Interviewer: A glutamate on a helix near the end of the target chain sits among the antibody's light-chain loops. The target is a YcfA-like protein from Bacillota, with this sequence: MLLGKWDKLIRDILSENKNLRFDDLSKALIKMGYKEYQPKSGGSHYTYRKEKCMPITLPKQQPMNKAYIELVSNAVKQYLETEG

The starting antibody Fv, numbered sequentially along each chain, is: VH: DVQLQESGPSLVKPSQTLSLTCSVTGDSIDFGFWSWIRKFPGNRLEYMGYVYYQGGTNYNPSLKSRISITRDTSKNQYYLDLNSVTTEDTATYYCANNSFEYWGQGTLVTVSA VL: DIVLTQSPATLSVTPGNSVSLSCRASQSVWIVLHWYQQKSHESPRLLIKYYDILNSGIPSRFSGSGSGTDFTLSINSVETEDFGMYFCQQGSRGRPTFGGGTKLEIK

Folding the sequences together gives this model.
């Protein structure tokens, strides 16, 4: 199997790679069909919503806290087991 | 520290409904998907279905007319109902979380007159 | 349904030797292929997820490899606690199926 950018991103998220950035997680959520919503009043937390899925809130921060990587990893697992 | 535990009857008569409960601790069942799997005599595993966010379900098409998976988030429990059972439904029934990382102990259900 | 064929059905090995267990899918499952161990009177234990990712707490002597339809679970230097049943499972398109299993037993 040839690994493209998406395949590598998915595998990095499933492995919970410590070097994942906000932009990596955001791209993955958007590609999986989540819609991104800006924080209100200049806050730092972006909300990602998809029908029939729990909303995910991510701060724009670096380094990315492992707890947020876990949230997105769980979303990837759900996506792969149901849609992928 | 996620734990799942199956409960329900060990003996069910043919034509009746098999009803099982999975009790979950260490995680909320509000999120992800929560599954039922069974193991027949002879080591054959069959995925039955799952329940997910807001009560959505996905069922094995071979069981679709007979299966119902529901949940009660206030009790952190989810349920299997399998209607119109026959002796072919004799199996060990497992509940498992969305990554199949955590499984219950399993409960043997025998369908016999 | 996607059929998973595991071979061999039974594999006899002396502890300390290495083994490979095969799982072949009837059509591509991409990366969504998982491996489980099940010992007598126990629930399945997830070993390898998404064909080559070692699950947390699983010894590094276990590894997975493969591509699309052909997958391998490798156990480097089998230990006595490794004997039991091994199952592969695909999760593509929301309809998981399991292989028939390989029994790993002491030679």
């Amino acid at each position: 199997m040839l690994l493209g950018k998406w395949d590598k991103l998915i595998r990095d998220i499933l492995s919970e790679n410590k070097n994942l950035r906000f932009d990596d997680l955001s791209k993955a959520l958007i590609k999986m069909g989540y819609k991104e919503y800006q924080p209100k009043s200049g806050g730092s937390h972006y909300t990602y919503r998809k029908e029939k899925c729990m909303p995910i809130t991510l701060p724009k921060q670096q380094p990315m806290n492992k707890a947020y990587i876990e949230l997105v990893s769980n979303a990837v697992k759900q996506y792969l087991e149901t849609e992928g | 520290d996620v734990q799942l535990q199956e409960s329900g009857p060990s003996l069910v008569k043919p034509s009746q409904t098999l009803s099982l409960t999975c009790s979950v601790t260490g995680d909320s069942i509000d999120f992800g998907f929560w599954s039922w799997i069974r193991k027949f005599p002879g080591n054959r595993l069959e995925y039955m279905g799952y329940v997910y966010y807001q009560g959505g379900t996905n069922y094995n098409p071979s069981l679709k007319s007979r299966i119902s998976i529901t949940r009660d988030t206030s009790k952190n429990q989810y349920y299997l109902d399998l209607n119109s059972v026959t002796t072919e439904d004799t199996a060990t029934y497992y509940c498992a979380n969305n990554s199949f990382e955590y499984w219950g102990q399993g409960t043997l259900v025998t369908v016999s007159a | 349904d996607i059929v998973l064929t595991q071979s061999p059905a039974t594999l006899s090995v002396t502890p300390g030797n290495s083994v490979s267990l095969s799982c072949r899918a009837s059509q591509s499952v991409w990366i969504v292929l998982h491996w489980y161990q099940q010992k007598s009177h126990e629930s399945p234990r997830l070993l390898i997820k998404y064909y080559d990712i070692l699950n947390s707490g699983i010894p590094s002597r276990f590894s997975g490899s493969g591509s699309g339809t052909d997958f391998t679970l490798s156990i480097n230097s089998v230990e006595t606690e490794d004997f039991g049943m091994y199952f592969c499972q695909q999760g593509s398109r929301g309809r998981p199926t399991f292989g028939g299993g390989t029994k790993l037993e002491i030679k």

What surrounds that glutamate?

Designer: It is the target's Glu81, hydrogen-bonded to light-chain His34, Tyr50 and the backbone of Gly94. The light chain also meets the target's Arg11, Leu14 and Leu80, while the heavy chain reaches the target loop from Lys52 to Pro55. Every structure and binding outcome here comes from computation, not measurement.

Interviewer: How do heavy-chain Y53E and light-chain G91Y alter recognition of the target?

Designer: Predicted recognition worsens greatly. In the parent sequence, heavy-chain Tyr53 rests against the target's Lys52, Cys53 and Met54, and light-chain Gly91 just grazes its Leu80 and Glu81. The variant has no reliable pose, so I can only infer that losing the ring, crowding the glycine site, or both, spoils the fit.

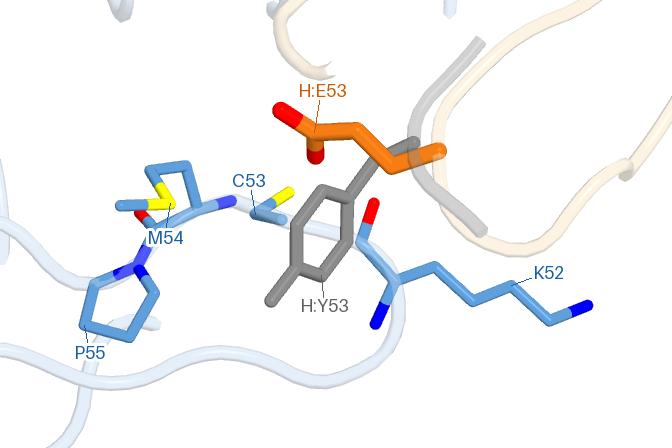
Heavy-chain Y53E is laid onto the parent pose beside target Lys52 to Pro55, with the old side chain gray, the new one orange and target residues blue. Dashes in these pictures mark polar contacts in a single prediction; only those that persist from model to model count as bonds in the text.

Interviewer: Describe how a variant with heavy-chain Y52W and light-chain Y51L binds compared with the parent sequence.

Designer: It is predicted to bind about equally, so the parent stays. Tryptophan lies against the target's Lys52 as tyrosine does. Leucine gives up the hydrogen bond and most of the packing with the target's Arg11, which suggests that this light-chain tyrosine is dispensable, unless the tryptophan compensates.

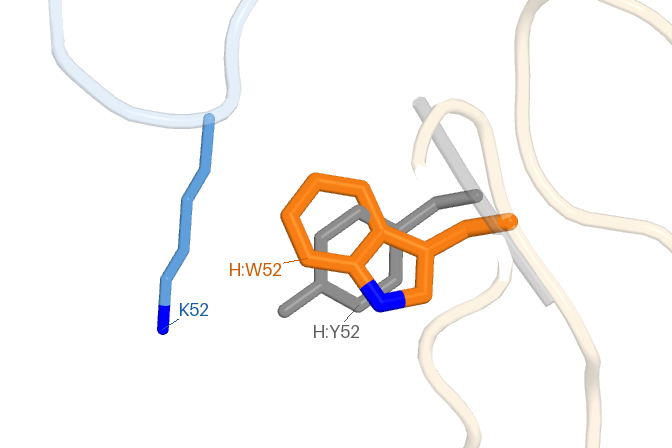
Heavy-chain Y52W is shown with target Lys52.

Interviewer: Would a variant with heavy-chain G32F and N98Q plus light-chain R93K be preferred?

Designer: Yes, it is predicted to bind better, and it becomes the parent sequence. Neither heavy-chain position has a steady contact beforehand. Now Phe32 covers the target's Leu71, Asn74, Ala75 and Gln78, while the longer Gln98 reaches the backbone of Asn74 with a hydrogen bond and leans on Gln78. Light-chain Lys93 bonds to the target's Glu83 backbone, where arginine only brushes Thr82. Covering unused helix surface plausibly helps, though the credit is shared.

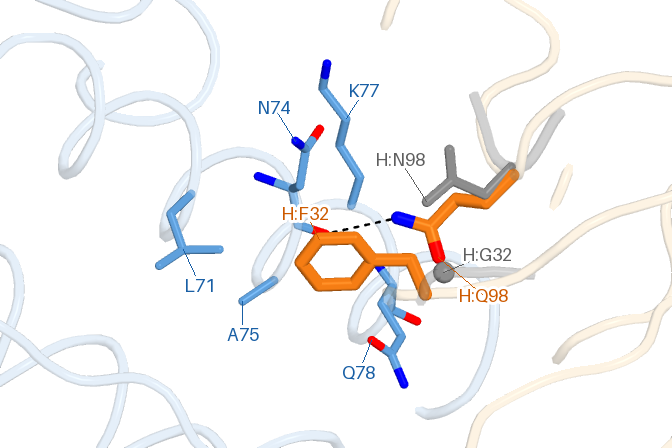
Heavy-chain G32F and N98Q are shown with target Leu71, Asn74, Ala75, Lys77 and Gln78.

Interviewer: True or false: a variant with heavy-chain F31E and light-chain D52F binds less tightly than the parent sequence.

Designer: True, the prediction is weaker binding. Heavy-chain Glu31 keeps the phenylalanine's contact with the target's Met54 but loses Leu71, and neighbouring Phe32 slips off Leu71 and Ala75. Light-chain Phe52 touches the target's Arg11 but cannot form the aspartate's salt bridge. Either an acid beside hydrophobic residues or the lost charge pair could be responsible.

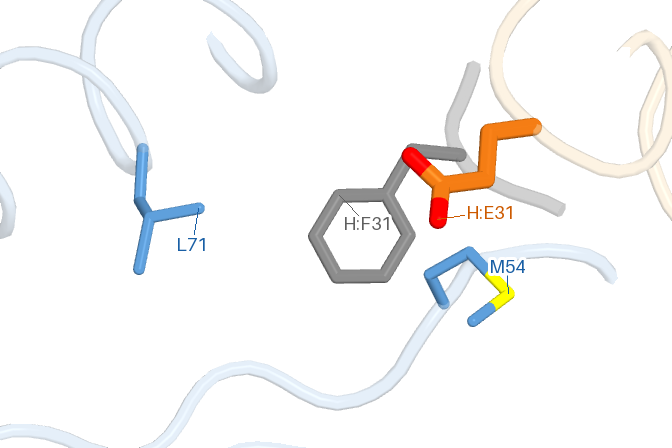
Heavy-chain F31E is shown with target Met54 and Leu71.

Interviewer: Do light-chain K49R and G91L strengthen binding?

Designer: No, predicted binding gets weaker. Arginine, like lysine, leaves a positive charge near the target's Lys77. Leu91 presses against the target's Glu81, which loses its hydrogen bond to light-chain His34 and gains one to heavy-chain Ser99. Together with the earlier tyrosine at 91, this suggests that bulk disturbs the glutamate's surroundings.

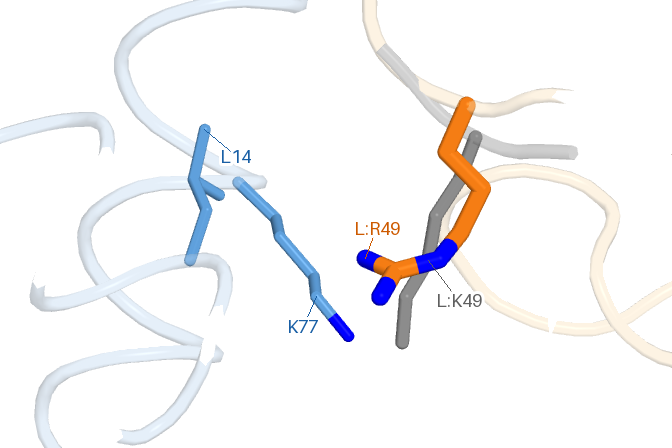
Light-chain K49R is shown with target Leu14 and Lys77.

Interviewer: What do heavy-chain Y52R and light-chain Y50G and Y51S do to recognition?

Designer: It is predicted to be far worse, with no dependable pose. Heavy-chain Tyr52 and light-chain Tyr51 hardly touch the target in this parent. Light-chain Tyr50, however, lies against the target's Leu14, Lys77 and Leu80 and hydrogen-bonds to Glu81. Glycine removes that whole side chain, making it my main suspect.

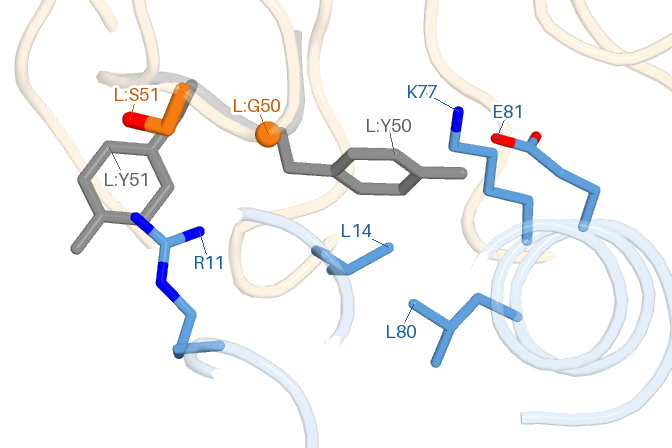
Light-chain Y50G and Y51S are laid onto the parent pose with target Arg11, Leu14, Lys77, Leu80 and Glu81.

Interviewer: How does a variant with heavy-chain F32Y, Y53W and E101H compare?

Designer: It is expected to bind more weakly than the parent sequence. Tyr32 keeps only the target's Asn74, losing Leu71, Ala75 and Gln78, perhaps because its hydroxyl fits poorly there. Trp53 retains the tyrosine's loop contacts and adds the target's Pro55, while His101 loses the glutamate's faint touch on its Lys77. The wider loop contact evidently does not offset the other changes.

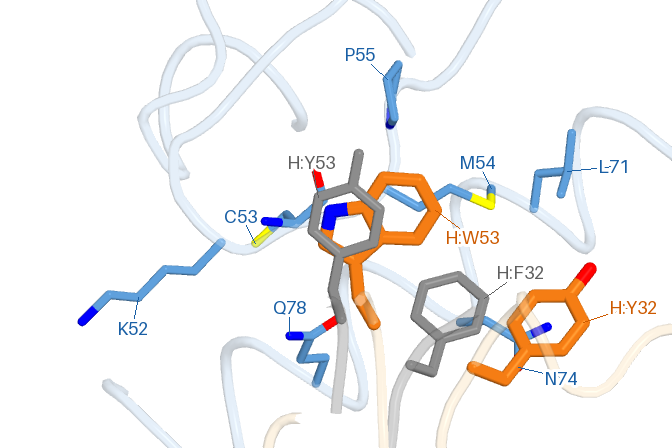
Heavy-chain Y53W and F32Y are shown with target Lys52 to Pro55, Leu71, Asn74 and Gln78.

Interviewer: Would light-chain Y50K with G94Y be preferred for engaging the target?

Designer: No, the parent is predicted to bind far better, and the variant cannot be placed with confidence. Lysine might seem a partner for the target's Glu81, but it would replace a well-packed ring with a positive charge near the target's Arg11 and Lys77. Tyr94 could also upset the glycine's backbone bond to Glu81.

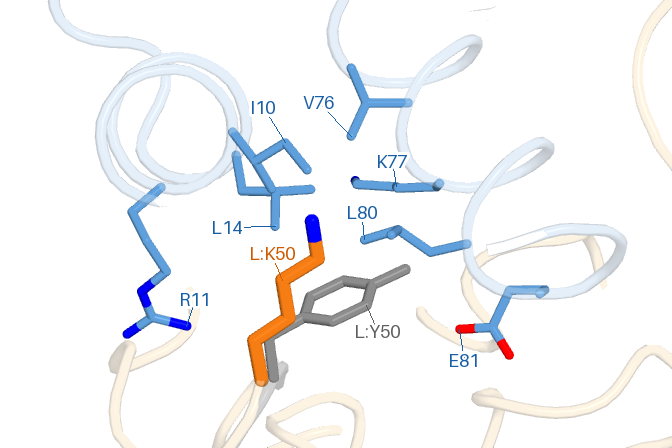
Light-chain Y50K is laid onto the parent pose with target residues including Arg11, Leu14, Lys77, Leu80 and Glu81.

Interviewer: True or false: heavy-chain Y52L with G56Y binds less tightly than the parent sequence.

Designer: False, it binds more tightly in the prediction, and both replacements are carried forward. Tyr52 only skims the target's Lys52 and Gly56 makes no steady contact, whereas Leu52 and Tyr56 both pack against that lysine. Its long hydrocarbon stem offers a surface that probably suits such side chains. Heavy-chain Tyr50 also gains the target's Thr82.

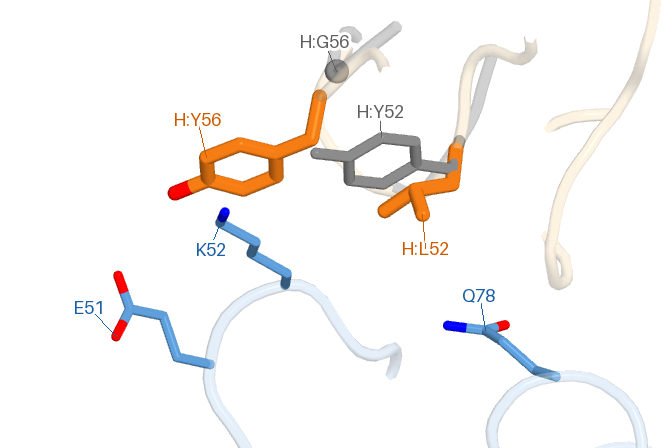
Heavy-chain Y52L and G56Y are shown with target Glu51, Lys52 and Gln78.

Interviewer: Does heavy-chain F31R with light-chain S92Y and G94N strengthen binding?

Designer: No, computed binding stays about the same, and the parent is kept. Heavy-chain Arg31 meets the target's Met54 as phenylalanine does. Light-chain Tyr92 packs and hydrogen-bonds at the target's Gly84, where serine merely grazes Leu80. But Asn94 loses the backbone bond to the target's Glu81, and heavy-chain Phe32 leaves its Ala75 and Gln78. Gains and losses seem to cancel.

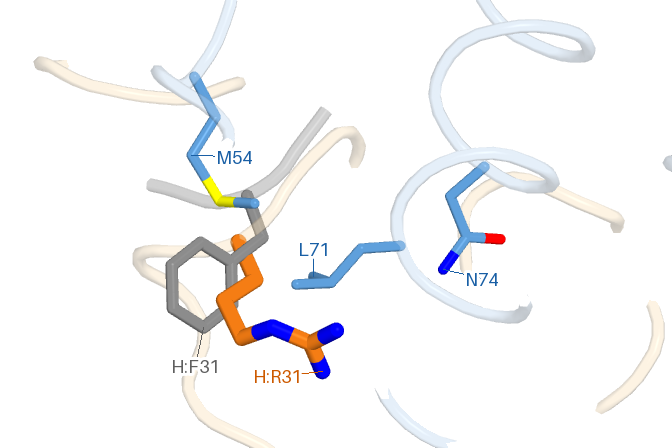
Heavy-chain F31R is shown with target Met54, Leu71 and Asn74.

Interviewer: How does recognition change with heavy-chain F33L and light-chain W30Y and G94N?

Designer: Predicted recognition improves, making this the parent sequence. Heavy-chain Leu33 keeps the target's Gln78 and Thr82, though not Glu81. Light-chain Tyr30 stays on the target's Leu80 and turns the tryptophan's packing on Asp7 into a hydrogen bond. This time Asn94 preserves the backbone bond to Glu81 and adds contact with Thr82. Its effect therefore seems to depend on the accompanying replacements, and the smaller Leu33 may give it room.

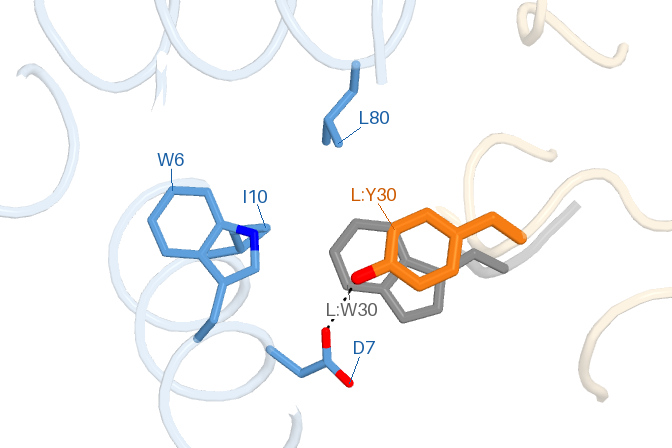
Light-chain W30Y is shown with target Trp6, Asp7, Ile10 and Leu80.

Interviewer: Describe the binding of a variant with heavy-chain Y56D and light-chain Y50N and I53T.

Designer: It is predicted to bind much more weakly, and no trustworthy pose emerges. The parent's heavy-chain Tyr56 covers the target's Lys52, light-chain Ile53 covers Arg11 and Leu14, and light-chain Tyr50 spans from those helix residues to Glu81. All become smaller and more polar, so lost packing is the likely cause, though I cannot apportion it.

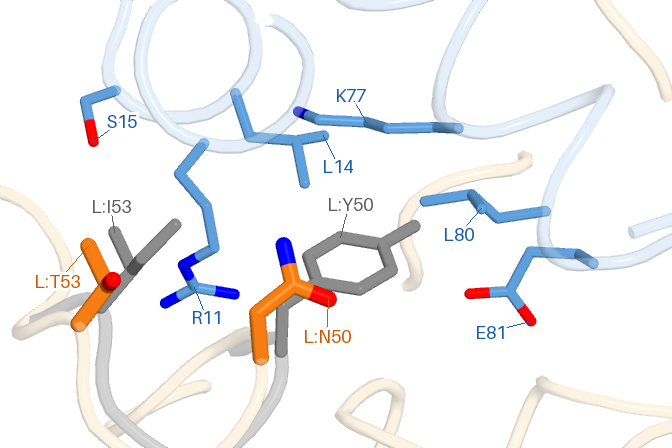
Light-chain Y50N and I53T are laid onto the parent pose with target Arg11, Leu14, Ser15, Lys77, Leu80 and Glu81.

Interviewer: Would heavy-chain F31R with F100L be preferred?

Designer: No, neither is predicted to bind better, so the parent remains. Arg31 again keeps the contact with the target's Met54, probably through its hydrocarbon stem, and position 100 has no steady contact either way. Heavy-chain Phe32 gains Met54 as Asp30 loses it. Position 31 apparently does not need a ring.

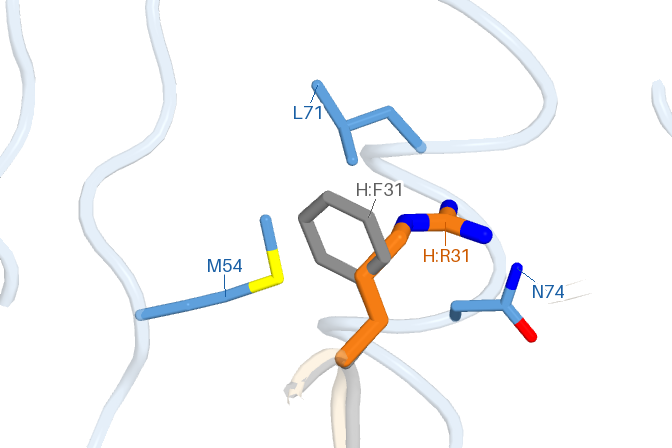
Heavy-chain F31R is shown beside target Met54, Leu71 and Asn74.

Interviewer: True or false: heavy-chain D30V and F32I with light-chain H34K bind less tightly than the parent sequence.

Designer: True, modelled binding is weaker. Light-chain Lys34 turns the histidine's hydrogen bond with the target's Glu81 into a salt bridge. However, heavy-chain Val30 loses the target's Met54, Ile32 loses the whole patch from Leu71 to Gln78, and light-chain Tyr50 loses Lys77 and its backbone bond to Arg11. A new charge pair seems unable to repay those losses.

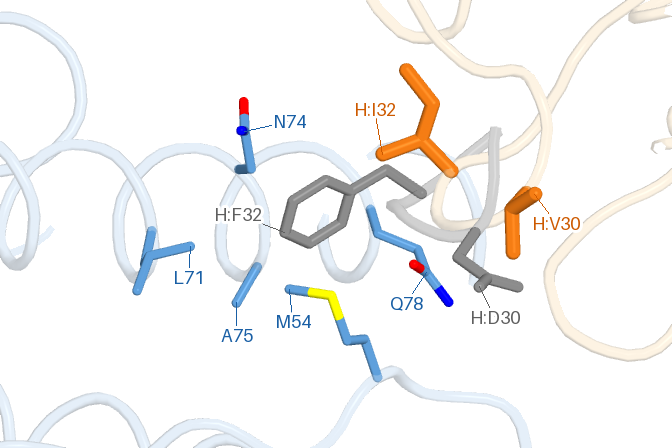
Heavy-chain F32I and D30V are shown with target Met54, Leu71, Asn74, Ala75 and Gln78.

Interviewer: Do heavy-chain Y53F and light-chain V32F and I53L strengthen binding?

Designer: No, predicted binding gets far weaker. Heavy-chain Phe53 keeps the target loop contacts and adds Lys52. Light-chain Phe32 touches the target's Leu80 as valine does, but light-chain Tyr30 loses that contact and Tyr50 loses Lys77. Leu53 gives up the isoleucine's packing on the target's Arg11 and Leu14. Crowding and a looser fit may contribute, but the contacts do not fully explain so large a drop.

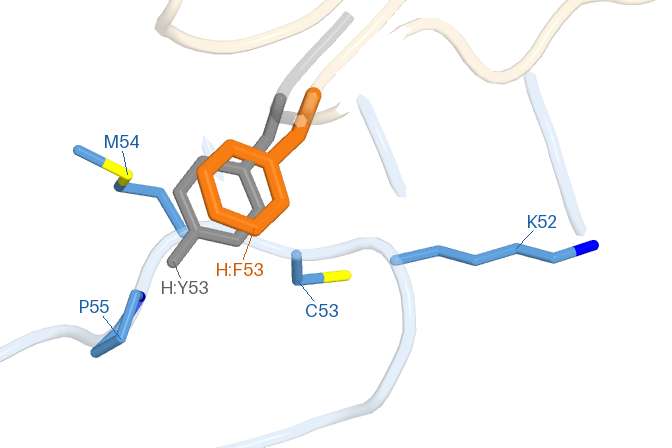
Heavy-chain Y53F is shown with target Lys52, Cys53, Met54 and Pro55.

Interviewer: Which design comes out best overall?

Designer: The one carrying heavy-chain G32F, F33L, Y52L, G56Y and N98Q with light-chain W30Y, R93K and G94N. It has a confidently modelled interface and is predicted to bind far better than the start. Its sequence is: VH: DVQLQESGPSLVKPSQTLSLTCSVTGDSIDFFLWSWIRKFPGNRLEYMGYVLYQGYTNYNPSLKSRISITRDTSKNQYYLDLNSVTTEDTATYYCANQSFEYWGQGTLVTVSA VL: DIVLTQSPATLSVTPGNSVSLSCRASQSVYIVLHWYQQKSHESPRLLIKYYDILNSGIPSRFSGSGSGTDFTLSINSVETEDFGMYFCQQGSKNRPTFGGGTKLEIK

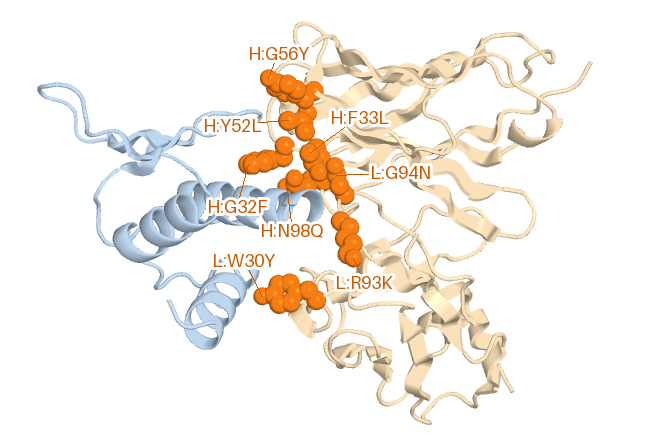
The final complex shows the target in pale blue and the binder in pale orange, with side chains that differ from the start as orange spheres.

Interviewer: What does this target want from a binder?

Designer: The predictions favor hydrogen bonds to its Glu81 from light-chain His34, Tyr50 and the backbone at 94, with Tyr50 also covering its Leu14, Lys77 and Leu80. Around these, they favor light-chain Asp52 paired with the target's Arg11, Ile53 against Leu14, and Tyr30 bonded to Asp7. On the heavy chain, they favor phenylalanine at 32 and glutamine at 98 along the target's Leu71 to Gln78, tyrosine at 53 on the Met54 loop, and leucine at 52 with tyrosine at 56 near Lys52. Heavy-chain 31 tolerates arginine.

They disfavor variants that replace light-chain Tyr50 or heavy-chain Phe32 or Tyr53, add bulk at light-chain 91 or 32, or trade packing side chains for small polar ones. Since replacements always come in groups, each single-position preference remains an inference.